# Shaping a minibinder against an AIM24 protein

Our target is the Biogenesis AIM24 protein from Nannocystis, or possibly one domain of it. The site consists largely of loops and strands, where arginines mingle with hydrophobic side chains.

Here is the target: MSIAREYTRSLRKHLRCRAVWPPLLDVRPGDYGVFRGGVFVRVGHLTTDFGVPVVSEPGGRRAEKFQYHSEDALGFGGAADLAVGDAAAELRIGLSRRASFFVSVAELDVERLQSPRRIALGLREREDWPFLRYFVVGELFKGRDLLFYGSEEGEAGVTLRGEPSELLRFQQLGKLGGSIQISSTGDCRLQYRGSPEVTAAIGLNLFRIKRVGVDPLRYRAAVESTPAATLIAAREEEDDDALEHLGDDGDDDDRLDDDTRLA

And here is the starting binder, 89 residues long: SLKEKIEEFKKVIDSVKIDLDDDDVLKLIKVTKSFLKEMLELDPDDKKKEFLEKLDKIEDELNENANENKIDKALDIIDSLANYLFKNN

Predicted starting complex, target first:
């Protein structure tokens, strides 16, 4: 069990995307790579390595915030101790279990690869594209004020201390006010904090290129324009369930071994 | 018929999950060999025999000691077989 696998499971469940791992990894639409150990491992970029022109476009607001604490079964709320004083309060987040983590990001926006079907049709004609093992980043989910804290061994914690109004805003919107000071205790080996001036990619959606058939894509996550529908939402049949049905949780029954035992 | 077996294999390849461990790849090799053996009975040729030999060899290597390079090689062999089979359909 690893933090990366648990983190991507949380993103799949709550945002229907997969994790950018490690946090703060520089990844772009049109990057390609392999999928290993529950995470996307970048190999290269379509333009640099295959001469394929890549253009990305904004895809709208995915969420106002994403906050998740792996030890909080009732959702985010790891702080029971928002102590209110004249000038300061604390928010305490326990990382007491093995492979525990806390993540927070605000203003989560989508950046989307333009014309993925045209790109796939071009790559389909190449003899040097590994169709089974290469995936292309079709969408990124980018946000501000990224915090990621993780403990592989447990017995750790994170404390945010600051003005009560700023801690409340952090709880409600994921935004880090200037008064907020963050400290960690114990074995908190993974500590990532995004720059306040720069968005960080936290999630991605991949597609695989089909070598035959009318539709050249196998695209896994829906692109949504809620509450305003767009033509992009009708672009392709999105089936993130196919990725979930293929068994990221380790209890997958689609094993092919039973069909070949007699051979 | 051969065409029906190629279409069945195409469906299997199109449904391969994205997070494959070494046991998953071994299972895919076994299924691929099963299809390839049936296709050889219906339409023997030297190219299919070469792929079967490559699959046997990589399967033995993976059973002995799996690593990422061998997994990638196995998937590339299956990709090449698929390219060969689907080129005429």
């Amino acid at each position: 069990m690893s933090i990366a696998r648990e983190y991507t499971r949380s993103l799949r469940k709550h945002l229907r995307c997969r994790a950018v791992w490690p946090p703060l990894l520089d990844v772009r639409p049109g990057d390609y790579g392999v999928f290993r150990g529950g995470v996307f491992v970048r190999v290269g970029h379509l333009t640099t390595d295959f001469g394929v022109p890549v253009v990305s476009e904004p895809g709208g607001r995915r969420a106002e915030k994403f906050q998740y604490h792996s030890e909080d079964a009732l959702g985010f709320g790891g702080a029971a101790d928002l102590a209110v004083g004249d000038a300061a309060a604390e928010l305490r987040i326990g990382l007491s279990r093995r492979a525990s983590f806390f993540v927070s990001v605000a203003e989560l926006d989508v950046e989307r690869l333009q014309s993925p079907r045209r790109i796939a049709l071009g790559l389909r004609e190449r003899e040097d594209w590994p169709f089974l093992r290469y995936f292309v980043v079709g969408e990124l989910f980018k946000g501000r004020d990224l915090l990621f804290y993780g403990s592989e061994e447990g017995e750790a914690g994170v404390t945010l201390r600051g003005e009560p109004s700023e801690l409340l805003r952090f709880q409600q919107l994921g935004k880090l006010g200037g008064s907020i000071q963050i400290s960690s205790t114990g074995d908190c080996r993974l500590q990532y904090r995004g720059s306040p001036e720069v968005t960080a990619a936290i999630g991605l959606n991949l597609f695989r290129i089909k070598r035959v058939g009318v539709d050249p894509l196998r695209y896994r996550a829906a692109v949504e324009s809620t509450p305003a529908a767009t033509l992009i939402a009708a672009r392709e049949e999105e089936d993130d369930d196919a990725l979930e049905h293929l068994g990221d949780d380790g209890d997958d029954d689609d094993r092919l071994d039973d069909d070949t035992r007699l051979a | 018929s051969l065409k029906e077996k190629i279409e069945e294999f195409k469906k299997v390849i199109d449904s391969v999950k994205i997070d494959l461990d070494d046991d998953d790849v071994l299972k895919l090799i076994k299924v691929t060999k099963s299809f390839l053996k049936e296709m050889l009975e219906l339409d023997p040729d030297d190219k299919k025999k070469e792929f079967l030999e490559k699959l046997d060899k990589i399967e033995d290597e993976l059973n002995e000691n799996a690593n990422e390079n061998k997994i990638d090689k196995a998937l590339d062999i299956i990709d090449s077989l698929a390219n060969y089979l689907f080129k005429n359909n």

All the structures and binding outcomes we discuss are computed, not measured. The binder meets the target through helix 1, the following loop and helix 4. Each variant makes substitutions in the best binder so far, the reference, and is compared with it.

## Lys17→Glu

Lys17, in the binder's loop, makes a backbone hydrogen bond to target Arg208 and a salt bridge with target Asp252. With glutamate here, predicted binding is about the same, so we keep lysine. Glu17 lies against target Arg261 instead, suggesting that the original contacts are replaceable.

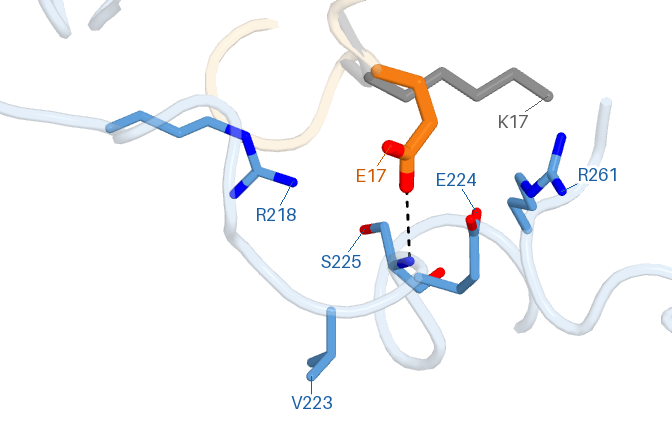
Lys17→Glu, with the old side chain gray, the new one orange, and target residues, including Arg218 and Arg261, blue. The close-ups each come from a single predicted structure, whose polar contacts are dashed; a bond that most other predictions lack is treated as absent in the text.

## Ser15→Trp, Ile18→Leu and Asp79→Leu

Binder Ser15 grazes target Arg218, and Ile18 rests on target Phe35 and Phe135. Asp79, on helix 4, pairs with target Arg211 and hydrogen-bonds to the target backbone at Phe131 and Leu132. This variant is expected to be a far weaker binder. No reliable complex emerges. Leucine cannot make aspartate's polar bonds, a plausible but unisolated cause.

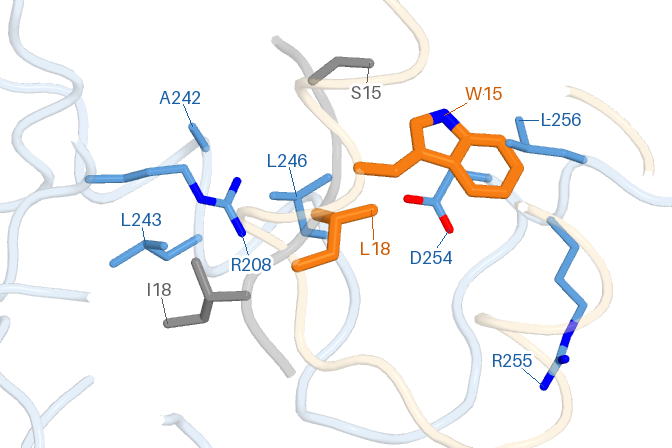
Ile18→Leu and Ser15→Trp overlaid on the reference pose, with target Arg208, Leu243 and Leu246.

## Ser34→Glu, Ala82→Gln and Asn83→Glu

Binder Ser34 has no steady partner, while Ala82 and Asn83 on helix 4 both touch target Arg211. The prediction is much weaker binding. Without a dependable pose, we cannot say which substitution is responsible.

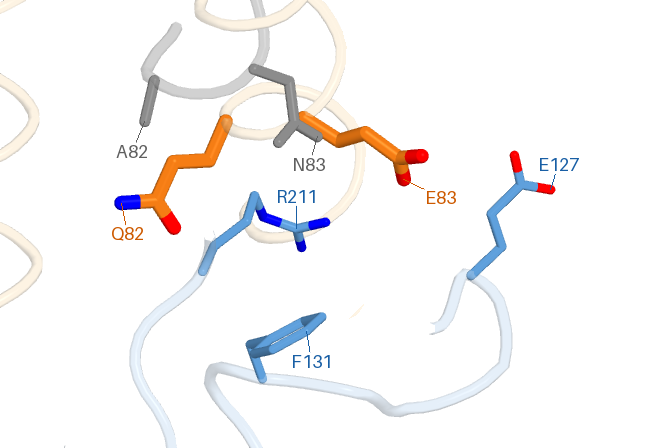
Asn83→Glu and Ala82→Gln, with target Glu127, Phe131 and Arg211.

## Lys27→Glu, Glu68→Ala and Ile78→Glu

Binder Lys27 makes no lasting contact, Glu68 leans on target Arg36, and Ile78 meets target Leu132. This combination is predicted to bind far more weakly. Its placement is uncertain, but putting a charge beside a hydrophobic leucine may be costly.

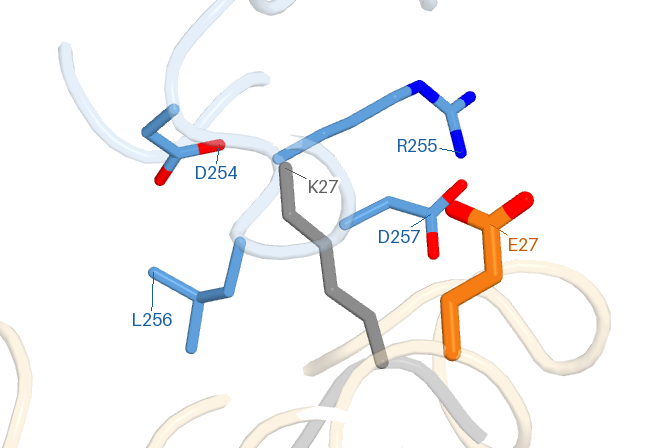
Lys27→Glu overlaid on the reference pose, with target Asp254, Arg255 and Asp257.

## Ile18→Glu

Now we change only loop residue Ile18, which sits against target Phe35 and Phe135. The variant is predicted to bind more tightly and becomes the reference. Glu18 keeps both phenylalanine contacts, reaches target Leu217 and forms a salt bridge with target Arg18. Its methylenes probably preserve the packing while its charged tip finds a partner.

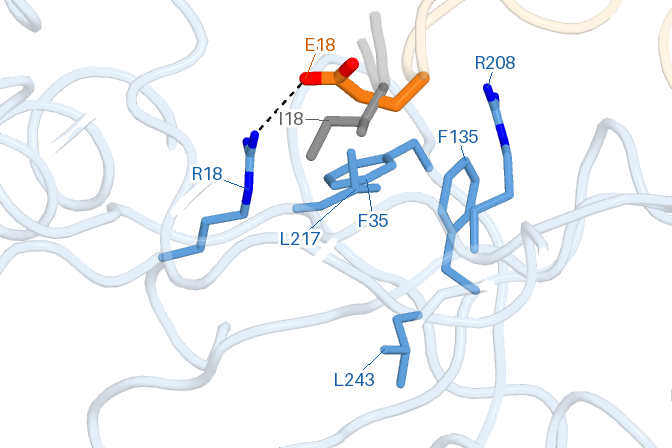
Ile18→Glu, with target Arg18, Phe35, Phe135 and Leu217.

## Lys10→Gln, Ile13→Glu and Asn89→Gln

In this reference, Lys10 and the terminal Asn89 lack steady contacts, and Ile13 only brushes target Leu132 and Arg211. The result is expected to be a stronger binder, and we carry all three substitutions forward.

Gln10 hydrogen-bonds to the backbone of target Val214, which Gln89 just grazes, and Glu13 makes a salt bridge with target Arg211. The new polar bonds from helix 1 likely help, though we cannot divide the credit.

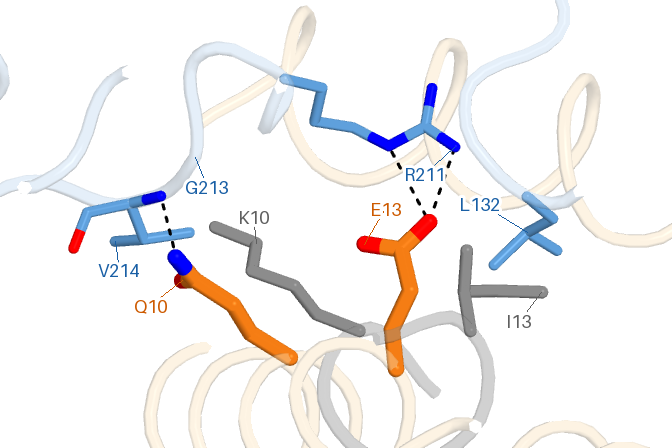
Ile13→Glu and Lys10→Gln, with target Leu132, Arg211 and Val214.

## Lys17→Thr, Asp72→Lys and Gln89→Tyr

Binder Lys17 bonds to target Arg208, Asp72 bridges target Arg36 and Arg133, and Gln89 skims target Val214. Binding is predicted to weaken, so the reference stays. Thr17 and Tyr89 make little contact, while Lys72 loses both salt bridges and brings positive charge near target Arg133. Repulsion is a likely contributor.

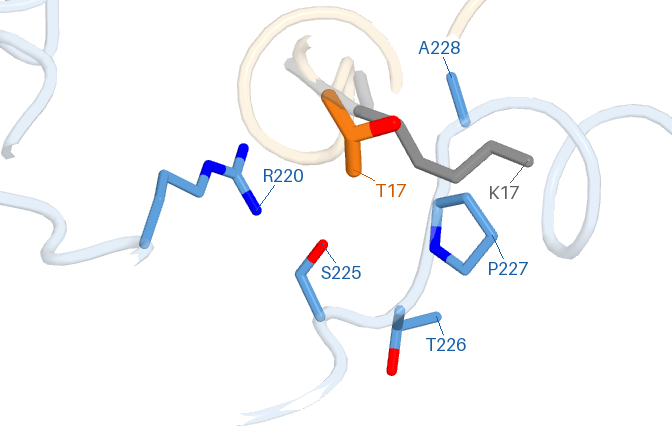
Lys17→Thr, with the old binder overlaid on the new pose and target Arg220, Thr226 and Ala228.

## Glu13→Ala and Asp14→Gln

On helix 1, Glu13 pairs with target Arg211, while Asp14 hardly reaches target Glu244. Here we expect a much weaker binder. The pose moves, bringing Ala13 against target Val212 and Gln14 to target Arg208 and Lys210. These contacts may not make up for the lost salt bridge.

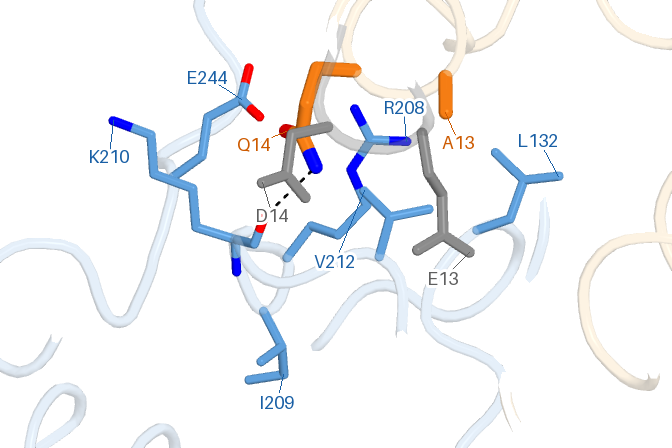
Asp14→Gln and Glu13→Ala in the variant's pose, with target Arg208, Lys210 and Val212.

## Ala82→Trp

The binder's small Ala82 lies against target Arg211. With tryptophan, it is predicted to bind much more weakly. Trp82 touches target Arg211 and Val214, but the binder shifts, losing contacts that include its Gln10 hydrogen bond. The rigid ring may be too bulky here.

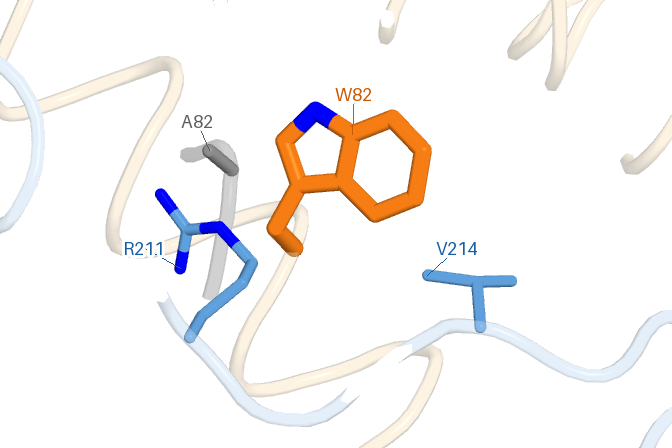
Ala82→Trp, with target Arg211 and Val214.

## Asp14→Ser, Val16→Ala and Asp19→Leu

Binder Asp14 is scarcely engaged, but Val16 touches target Leu132, and Asp19 contacts target Phe35 and the backbone of target Gly38. Predicted binding falls sharply. Ser14 and Ala16 have backbone hydrogen bonds to target Arg208, but the valine's packing is gone and Leu19 finds no steady partner. The loop has probably lost some grip.

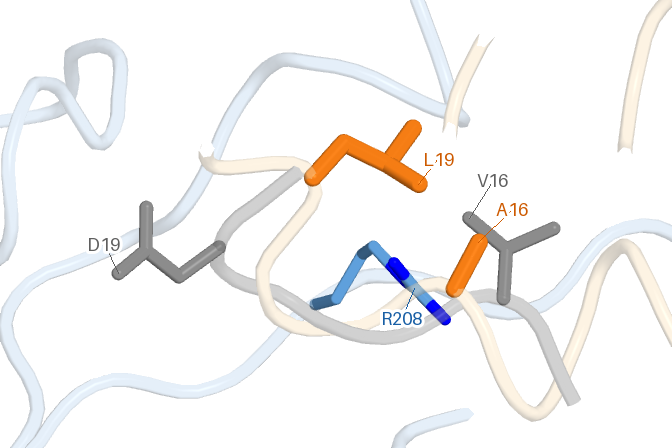
Asp19→Leu and Val16→Ala in the variant's pose, with target Arg208.

## Glu68→Tyr and Asn83→Trp

On helix 4, Glu68 forms a salt bridge with target Arg36, and Asn83 hydrogen-bonds to target Arg211. This variant is predicted to bind more tightly, and it becomes our reference.

Tyr68 stays against target Arg36 and hydrogen-bonds to the target backbone at Gly37. Trp83 spreads across target Glu125, Arg126, Glu127, Phe131 and Arg211. That broad surface may outweigh the lost polar bonds, although neither substitution is tested alone.

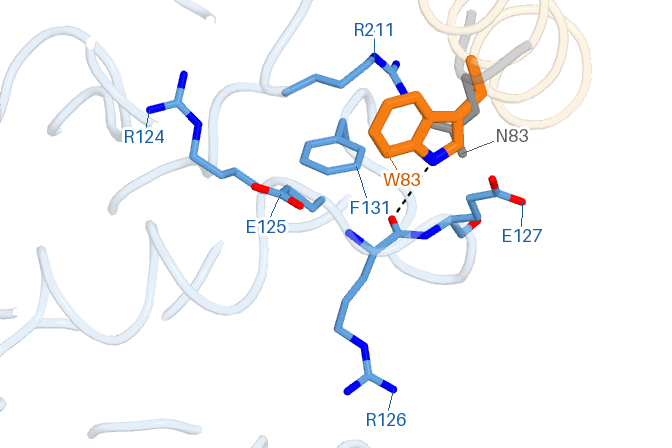
Asn83→Trp, with target Glu125, Arg126, Glu127, Phe131 and Arg211.

## Glu7→Asp, Asp79→Leu and Lys87→Leu

Binder Glu7 touches target Val214, Asp79 holds its polar network, and Lys87 pairs with target Glu127. A far weaker binder is expected. No trustworthy pose appears, just as when Leu79 was last included, which strengthens our suspicion that the aspartate matters.

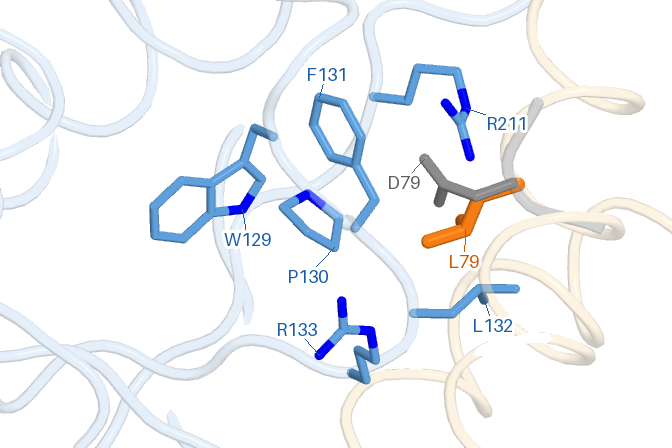
Asp79→Leu overlaid on the reference pose, with target Phe131, Leu132 and Arg211.

## Lys3→Ile, Ala82→Met and Leu85→Val

Binder Lys3 rests on target Pro216, while Ala82 and Leu85 lightly touch target Arg211 and Val214, respectively. Predicted binding hardly changes, and the reference stands. Ile3 keeps the proline contact, and Met82 and Val85 both meet target Val214. Lost packing in the binder's loop may offset these gains.

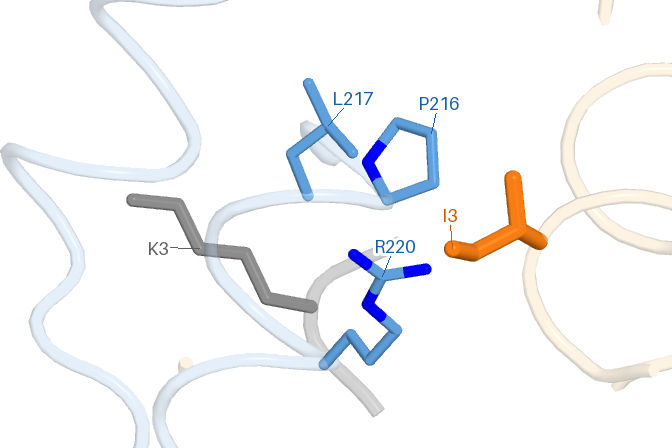
Lys3→Ile in the variant's pose, with target Pro216, Leu217 and Arg220.

## Phe86→Lys

Phe86, near the end of helix 4, lies on target Arg211 and Val214. The lysine variant is predicted to bind far more weakly. It cannot be placed with confidence, plausibly because it removes aromatic packing and puts positive charge beside an arginine.

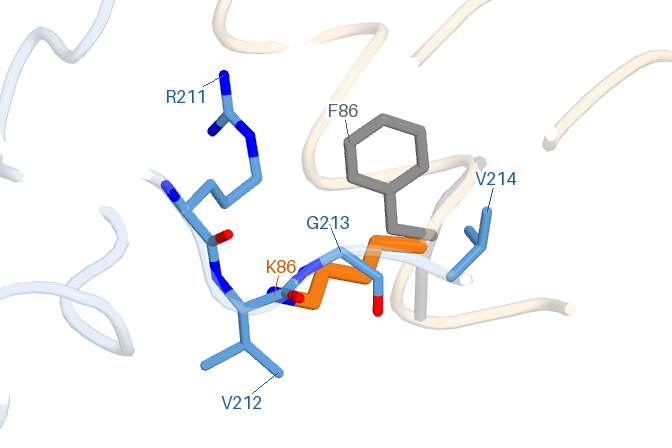
Phe86→Lys overlaid on the reference pose, with target Arg211 and Val214.

## Val16→Leu, Ala82→Met and Leu85→Val

Binder Val16 contacts target Leu132 and Arg208, while Ala82 and Leu85 make only glancing contact. We expect about equal binding, so nothing is carried forward. Met82 and Val85 again reach target Val214, but Leu16 loosens its hold, perhaps cancelling any benefit. Flexible methionine seems to fit at position 82 more easily than tryptophan.

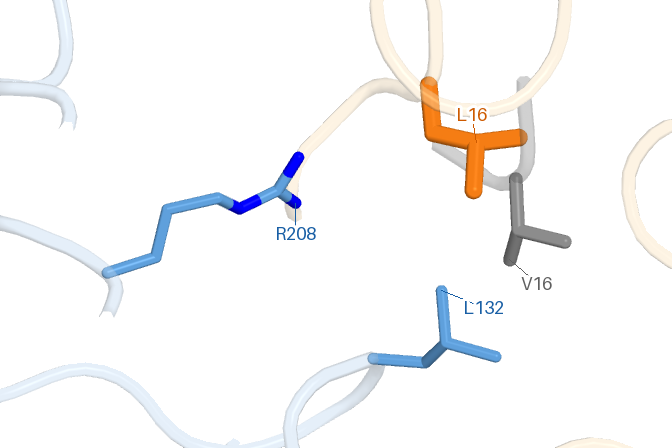
Val16→Leu, with target Leu132 and Arg208.

## What this target wants

The best design combines Lys10→Gln, Ile13→Glu, Ile18→Glu, Glu68→Tyr, Asn83→Trp and Asn89→Gln. It is predicted to bind far more tightly than the start, through a confidently modelled interface.

Here is its sequence: SLKEKIEEFQKVEDSVKEDLDDDDVLKLIKVTKSFLKEMLELDPDDKKKEFLEKLDKIEDELNENANYNKIDKALDIIDSLAWYLFKNQ

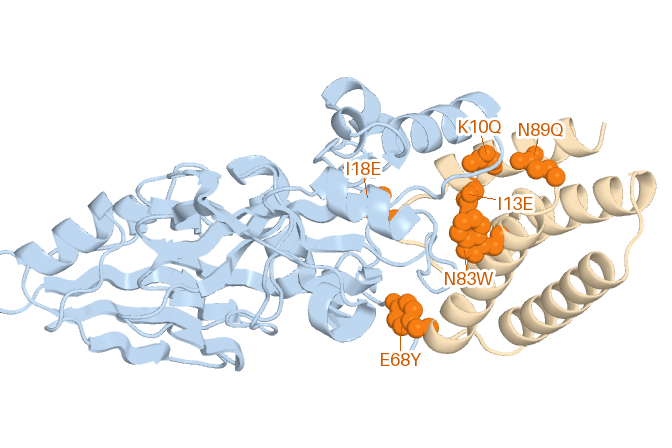
The final complex, with the target pale blue, the binder pale orange and substituted side chains as orange spheres.

The predictions favor acidic binder residues facing the target's arginines: Glu18 at target Arg18, Glu13 and Asp79 at target Arg211, and Asp72 at target Arg36 and Arg133. Of these, only Glu18 is tested alone. They also favor aromatic rings at binder positions 83 and 86, hydrophobic Val16 and Ile78 against target Leu132, and hydrogen bonds to the target backbone from Gln10, Asp19, Tyr68 and Asp79.

On the binder, they argue most directly against tryptophan at 82 and lysine at 86. Combined substitutions also suggest avoiding positive charge at 72, a charge at 78, and nonpolar replacements for the acids at 13, 19 and 79.